Student: An arginine juts from a helix of phosphoheptose isomerase, our target, and meets an aspartate and two phenylalanines of a 65-residue minibinder.

The target's sequence is: MKDVVQGYLRAHLDLIEQLHRHPGPMLDLAARLTRTLSSGGRVFAFGNGGSAADAQHFCAELVGGFRLKNAHRAAVSLVADAAVLTALGNDYGYDEIFAVQLRALAAPGDLALGLTTSGRSPNVLRGLETARELGAQTVCLCGNHTELVGPLADLVLSIPADETSLIQEAHGIVLHLCALLVERAEQERCR

The starting binder is: GLTYSEADRLAFRYADELRANMTEDDEDLYVELILLFLLYFDEPDFVEKVEEFIKKYEEALAKRR

Here is the predicted structure of the unmutated complex.
């Protein structure tokens, strides 16, 4: 049991070291978010399971603020309305639950943030594809497999791991860092 | 010189190219460009900063050929 604990934590130490060595993609995401929000665009976040929780959590950090509680950023999670999700799943299929919402809401100047640890979630791929067709920016956070998301995203932030739990935990770190960076950039630009 | 809209579009394109073709020498250039977007996209000299970056990047590419 001790070996399970230490092995799991060692994997995180290795992931954090890699993120530390390569800050560019996290800064890139923060820049895209800051520019979108400051220009009057909206951020749409979506994913499944733990990634749905991450999407909701991130939108809460943007709307309500992370360290500074005076933020009023336009972020919308596409996983929050159960009636919408069940109706769209029933009427259009589960693969379309994010795409249908994006087609109704997204426009040029907006940003779609898809979260898929596998890099293969059909509803995330369809959402990214739809947002791209509408002229919105597309960003994907994923794990070690980028072949399906690459053509659909202006930025892919890949976590070099295969286990969903490790990938999602790293996504949480990245998303909190982005919320912090957005706040810092807004403070610098207001100065 | 470039207009703001032209500079902005070129800067995003160079960021995509650096990310897609990144070598160990390109990481600093990528971060430098992204910091222009993050911190200076509303500044009066944003276009000049992008033009200076483009020159620096093109010189770096020429040295590799």
């Amino acid at each position: 049991m001790k070996d399970v604990v230490q092995g799991y934590l060692r994997a995180h130490l290795d992931l954090i070291e890699q993120l530390h060595r390569h800050p560019g993609p996290m800064l890139d995401l923060a820049a895209r978010l800051t520019r979108t929000l400051s220009s009057g665009g909206r951020v749409f976040a979506f994913g499944n399971g733990g990634s749905a929780a991450d999407a909701q959590h991130f939108c809460a950090e943007l709307v309500g603020g992370f360290r500074l509680k005076n933020a009023h950023r336009a972020a919308v999670s596409l996983v929050a309305d159960a009636a919408v999700l069940t109706a769209l799943g029933n009427d259009y299929g589960y693969d379309e639950i994010f795409a249908v919402q994006l087609r109704a809401l997204a426009a040029p100047g907006d940003l779609a943030l898809g979260l898929t640890t596998s890099g293969r979630s059909p509803n995330v791929l369809r959402g990214l594809e739809t947002a791209r067709e509408l002229g919105a920016q597309t960003v994907c956070l994923c794990g070690n497999h980028t072949e399906l998301v690459g053509p659909l995203a202006d930025l892919v932030l890949s976590i070099p791991a295969d286990e969903t739990s490790l990938i999602q935990e790293a996504h949480g770190i990245v998303l909190h860092l982005c919320a912090l960076l957005v706040e810092r950039a807004e403070q610098e630009r207001c100065r | 010189g470039l207009t703001y809209s032209e500079a902005d579009r070129l800067a995003f394109r160079y960021a995509d190219e650096l990310r897609a073709n990144m070598t160990e020498d390109d990481e600093d250039l990528y971060v430098e460009l992204i910091l222009l977007f993050l911190l200076y996209f509303d500044e009066p000299d944003f276009v000049e900063k992008v033009e200076e970056f483009i020159k620096k990047y093109e010189e770096a590419l020429a040295k590799r050929r």

How do they fit together?

Tutor: Every structure and binding outcome here is a computed prediction, not a measurement. That arginine is target Arg35, which pairs with binder Asp8 and lies against Phe12, Phe37 and Phe41. The binder's second helix covers a hydrophobic patch around target Leu27, Ala30 and Ala31, and the following loop reaches target Arg189. Each candidate carries swaps in the binder and is compared with the reference, the best design so far.

Student: Tighter or looser binding after I34L?

Tutor: Neither, really, in the prediction, so the reference stays. Binder Ile34 rests on target Leu27 and Asp28. Leucine is similarly sized and greasy, but this candidate's placement is too uncertain to describe its contacts.

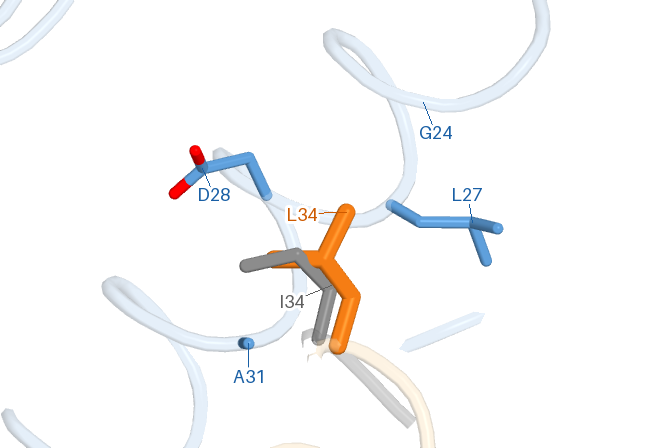
I34L beside target Gly24, Leu27, Asp28 and Ala31, with the old side chain gray, the new one orange and target residues blue. Here and below, any dashes link polar atoms that lie close in one sampled model; only those that persist from model to model count as bonds in the text.

Student: Does L38V/F41I sacrifice binding strength?

Tutor: Yes, predicted strength drops. Binder Leu38 sits against target Ala30, Ala31, Thr34 and Ala185, while Phe41 touches target Arg35 and Arg189. No reliable arrangement emerges for the candidate. The smaller, beta-branched replacements may fall short of those surfaces, though either swap could be responsible.

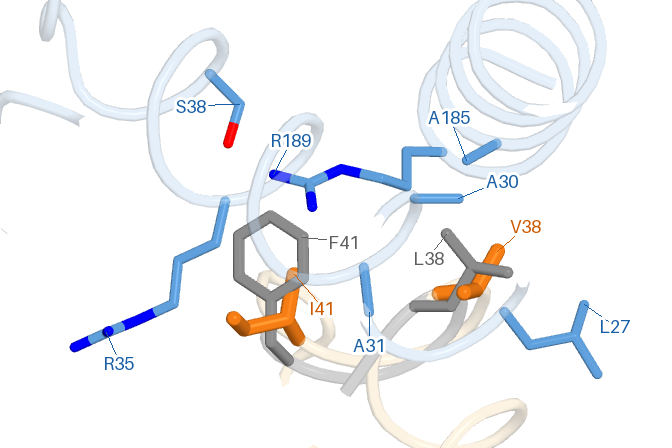
L38V/F41I near target Ala30, Ala31, Arg35, Ala185 and Arg189.

Student: Does the E27V/F41N candidate hold on to the target more tightly?

Tutor: Seemingly not; its modelled grip loosens. Valine cannot reproduce binder Glu27's hydrogen bond to target His22, and asparagine offers the target's arginines less nonpolar surface than Phe41. Either loss might matter, but the new contacts are unresolved.

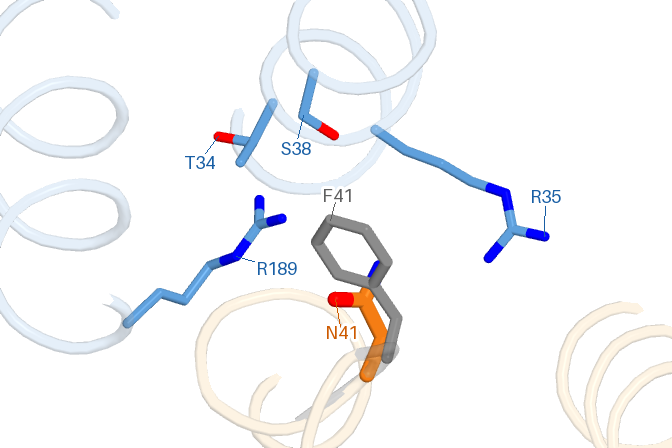
F41N near target Thr34, Arg35, Ser38 and Arg189.

Student: Is Y30S/V31D a stronger binder?

Tutor: No, it's predicted to be weaker. Binder Tyr30 lies over target Gly24 and Pro25 and hydrogen-bonds to Asp28, while binder Val31 touches target Leu27. Without a dependable pose, I can only infer a cost from removing the ring or putting a charge beside leucine.

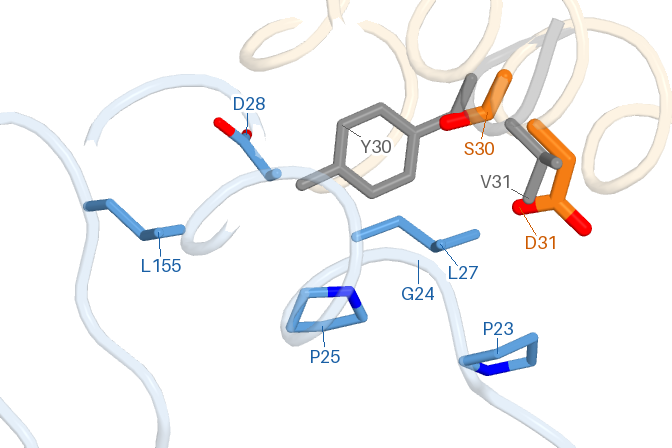
Y30S/V31D near target Gly24, Pro25, Leu27 and Asp28.

Student: D8M/R19E would impair recognition of the target. True?

Tutor: True, predicted recognition suffers. On the binder's first helix, Asp8 and Arg19 form salt bridges to target Arg35 and Asp28 respectively. Arg19 also hydrogen-bonds to the target's Asp154 backbone and touches Leu155. The new geometry is uncertain, but neither replacement can keep its salt bridge, and glutamate may repel Asp28.

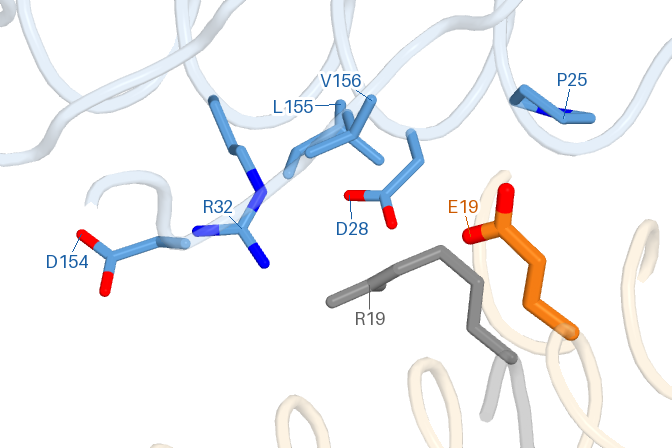
R19E near target Asp28, Arg32, Asp154 and Leu155.

Student: Tighter or looser after F41M/E43K?

Tutor: Tighter, as modelled, and this becomes the reference. In the binder's loop, Met41 keeps the contacts with target Arg35 and Arg189 and adds Thr34. Lys43 leans on target Arg189, whereas Glu43 has no stable partner. Binder Leu38 also gains target Leu27, though Leu39 loses target Ala185. Flexible methionine may fit better, but the two swaps cannot be credited separately.

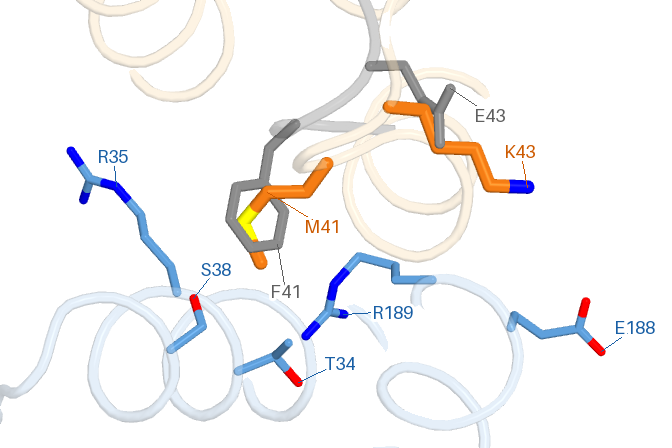
F41M/E43K near target Thr34, Arg35, Glu188 and Arg189.

Student: Does D45E sacrifice binding strength?

Tutor: No, computed strength improves, and the swap is kept. Neither aspartate nor glutamate at this spot on the binder's third helix consistently touches the target, so contacts don't explain the gain.

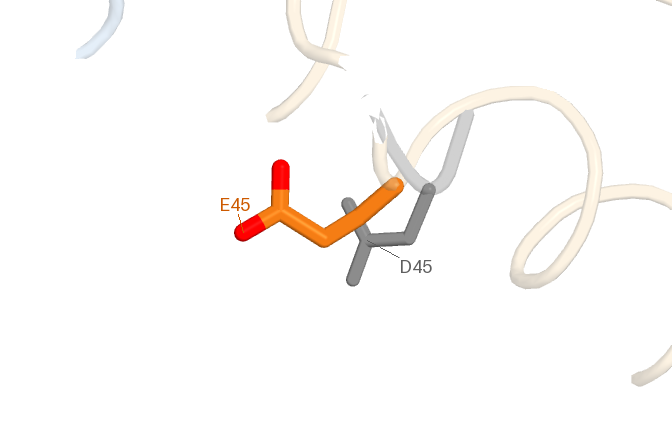
D45E, with no target residue close enough to draw.

Student: Does L38A hold on more tightly?

Tutor: Seemingly not; its predicted grip loosens greatly. In the reference, binder Leu38 nestles against target Leu27, Ala30 and Ala31. The candidate has no trustworthy placement. Those small target alanines probably leave a hollow that leucine fills and alanine cannot.

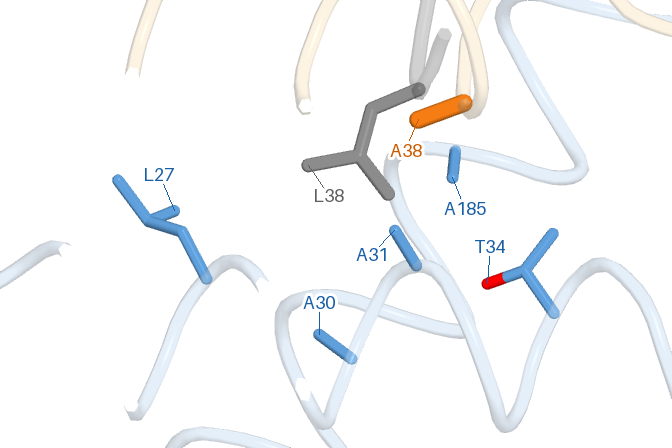
L38A near target Leu27, Ala30, Ala31, Thr34 and Ala185.

Student: Is D8R/V31W a stronger binder?

Tutor: No, it's expected to be far weaker. Binder Asp8's attraction to target Arg35 may turn into repulsion, and tryptophan may crowd target Pro23, Gly24 and Leu27, which Val31 only grazes. With two swaps and an unsettled pose, the cause stays open.

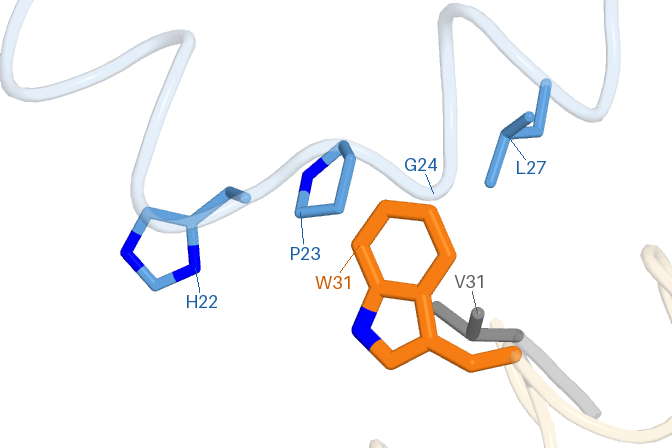
V31W laid onto the earlier design's pose, near target His22, Pro23, Gly24 and Leu27.

Student: E27I/F37L would impair recognition. True?

Tutor: True, according to the prediction. Binder Ile27 loses glutamate's hydrogen bond to target His22. Binder Phe37 lies against target Ala31 and Arg35, whereas leucine merely brushes Ala31. Contacts from binder Leu38, Met41 and Lys43 also drop away, suggesting the disturbance spreads.

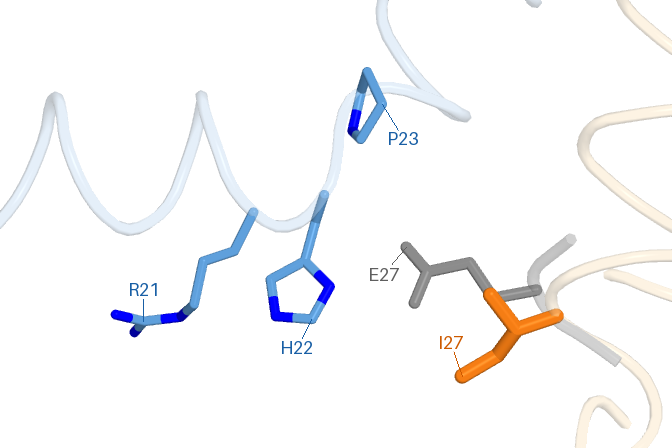
E27I near target Arg21, His22 and Pro23.

Student: Tighter or looser after D8E/K43Q?

Tutor: Looser, as computed. Binder Glu8 preserves the salt bridge to target Arg35. Gln43, however, lacks lysine's hydrogen bond to the target's Glu188 backbone and only skims Arg189, while binder Leu38 loses target Leu27. That points toward the loop swap without isolating it.

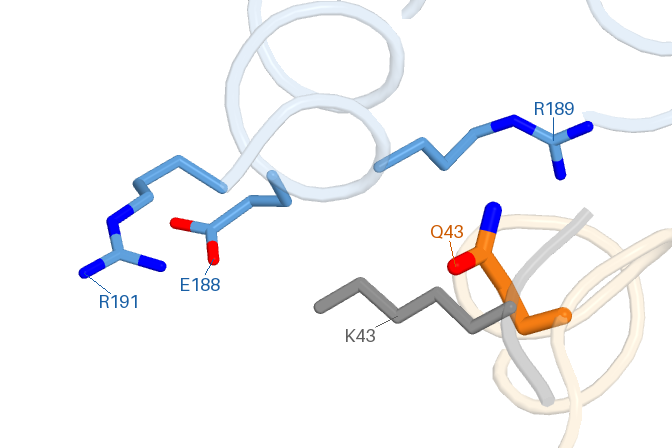
K43Q near target Glu188, Arg189 and Arg191.

Student: Does L35F sacrifice binding strength?

Tutor: Yes, predicted strength falls sharply. Binder Leu35 rests on target Leu27. A rigid aromatic ring may be too bulky there, although the candidate cannot be placed well enough to show a clash.

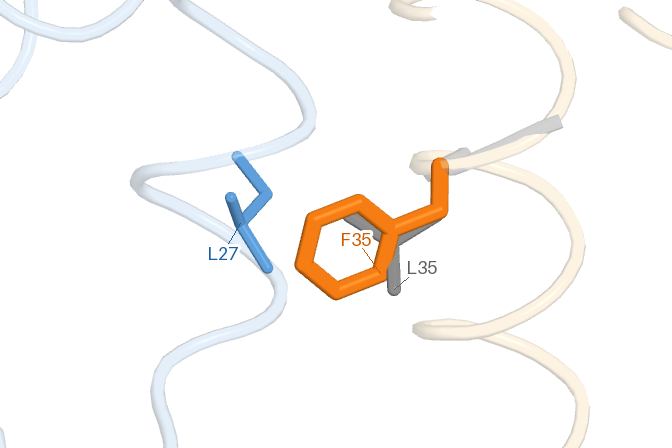
L35F beside target Leu27.

Student: Does L35T/F37Y hold on more tightly?

Tutor: Seemingly yes, by a large predicted margin, making it the reference. Binder Thr35 has only a glancing contact with target Leu27, and Tyr37 keeps a ring against target Arg35. Binder Leu38 gains a backbone hydrogen bond to target Arg189, Met41 trades target Arg35 for Ser38, and Lys43 lets go of target Glu188. Less bulk at 35 may let the helix settle differently, but the tyrosine could matter as much.

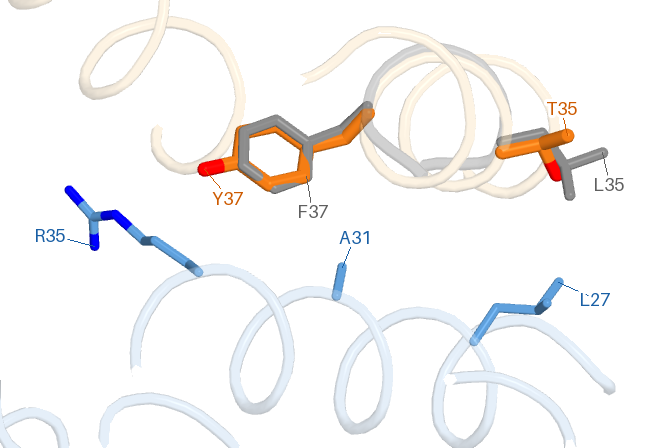
L35T/F37Y near target Leu27, Ala31 and Arg35.

Student: Is E58K a stronger binder?

Tutor: No, it's predicted to bind about as well, and isn't kept. Neither side chain at this position on the binder's third helix has a lasting target contact, which may be why reversing the charge matters little.

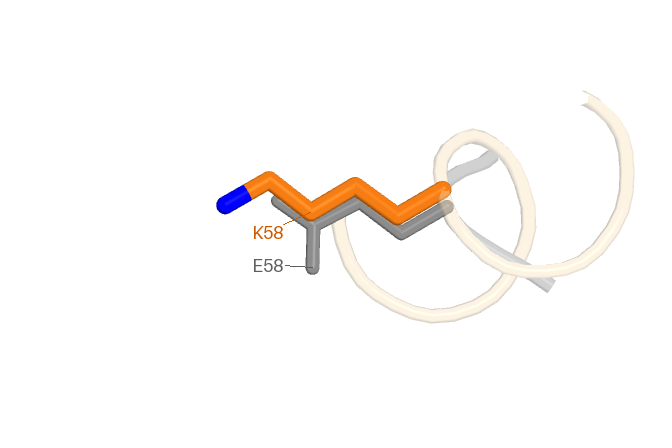
E58K, with no target residue near enough to show.

Student: I34L would impair recognition in the current reference. True?

Tutor: Not true; predicted recognition improves, and the swap is carried forward. Binder Leu34 keeps isoleucine's contacts with target Leu27 and Asp28 and adds Gly24. In the loop, binder Asp42 gains a salt bridge to target Arg189, and Lys43 hydrogen-bonds to that arginine's backbone. The same swap is neutral in the starting design, so its value apparently depends on the intervening changes.

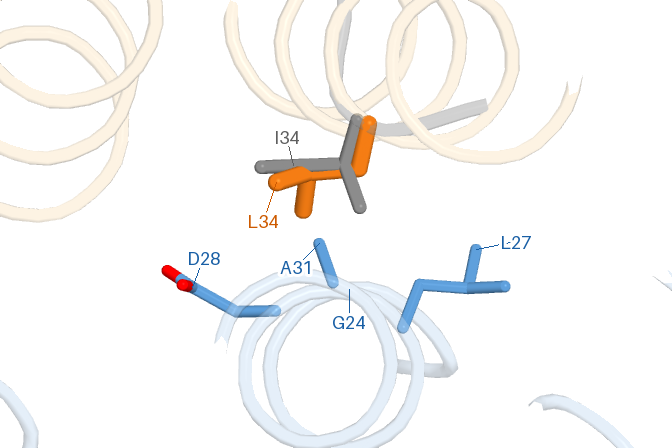
I34L near target Gly24, Leu27, Asp28 and Ala31.

Student: Tighter or looser after Y4A/D8V?

Tutor: Neither, really, as modelled; the reference stands. Binder position 4 has no regular partner before or after. Val8 replaces the salt bridge with packing against target Arg35, while binder Tyr37 gains target Thr34 and Met41 loses target Ser38. Nonpolar contact along the arginine may offset the lost charge pair.

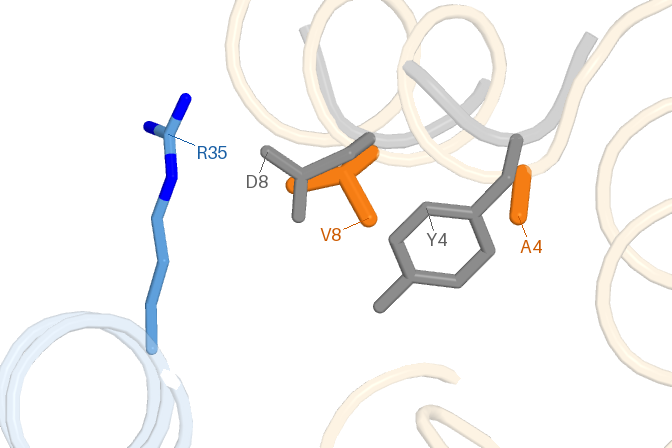
Y4A/D8V with target Arg35.

Student: Does Y30F sacrifice binding strength?

Tutor: Yes, computed strength is lost. Binder Phe30 still touches target Gly24 and Asp28, but loses Pro25 and the hydrogen bond to Asp28. The links from binder Asp42 and Lys43 to target Arg189 vanish too. Only a hydroxyl is removed, so its hydrogen bond probably helps position the binder.

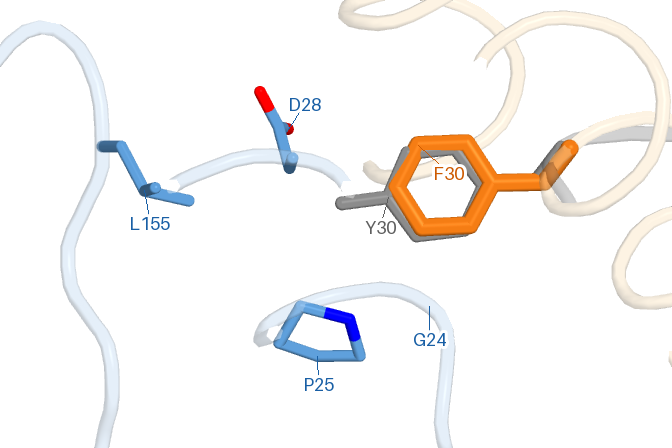
Y30F near target Gly24, Pro25, Asp28 and Leu155.

Student: Does D8V/R65Q hold on more tightly?

Tutor: Seemingly not; its predicted grip stays similar, and neither swap is kept. Binder Val8 again lies against target Arg35 in place of the salt bridge, with the same shifts at Tyr37 and Met41. The binder's last residue makes no persistent contact as arginine or glutamine.

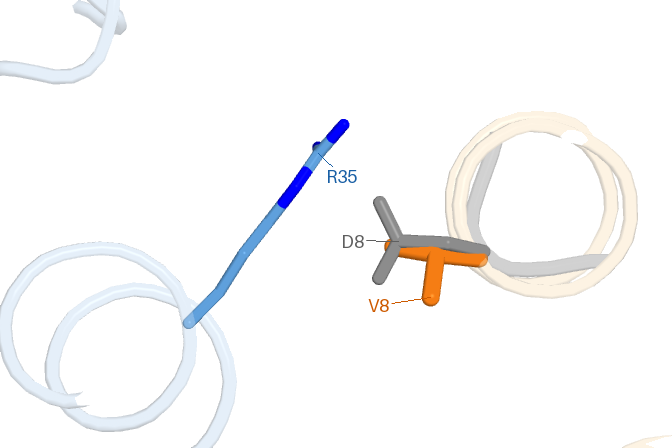
D8V beside target Arg35.

Student: Which design comes out best overall?

Tutor: The one carrying I34L/L35T/F37Y/F41M/E43K/D45E. It is predicted to bind far better than the start, with a confidently modelled interface.

Its sequence is: GLTYSEADRLAFRYADELRANMTEDDEDLYVELLTLYLLYMDKPEFVEKVEEFIKKYEEALAKRR

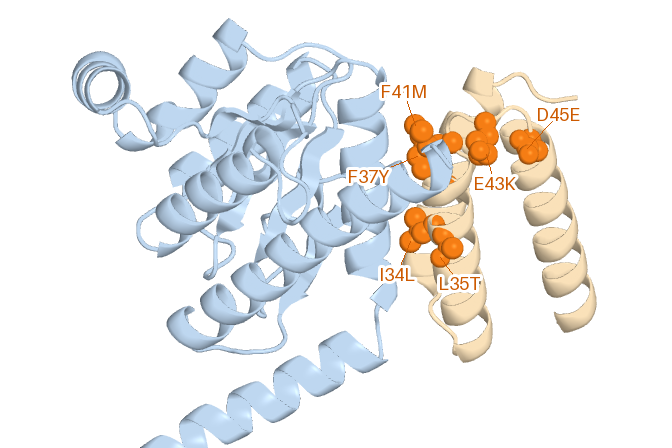
The whole final complex, with the target pale blue, the binder pale orange and side chains that differ from the start as orange spheres.

Student: So what does this target want from a binder?

Tutor: The predictions favor a helix that lays leucines at 34 and 38 on the patch around target Leu27, Ala30 and Ala31. Beside them, they favor tyrosine at binder position 30, bonding to target Asp28, and an aromatic ring at 37 against target Arg35, best as tyrosine together with Thr35. In the binder's loop, the preferred design gathers Met41, Asp42 and Lys43 around target Arg189, followed by Glu45, whose benefit is unexplained.

It also keeps binder Arg19 facing target Asp28 and Glu27 facing target His22, though both are changed only in paired swaps. Binder position 8 tolerates valine as well as aspartate, so that salt bridge looks dispensable.

The predictions disfavor shrinking binder Leu38, removing Tyr30's hydroxyl or putting phenylalanine at 35. Less certainly, they argue against aspartate or tryptophan at 31, and against facing target Asp28 or Arg35 with a like charge from binder position 19 or 8.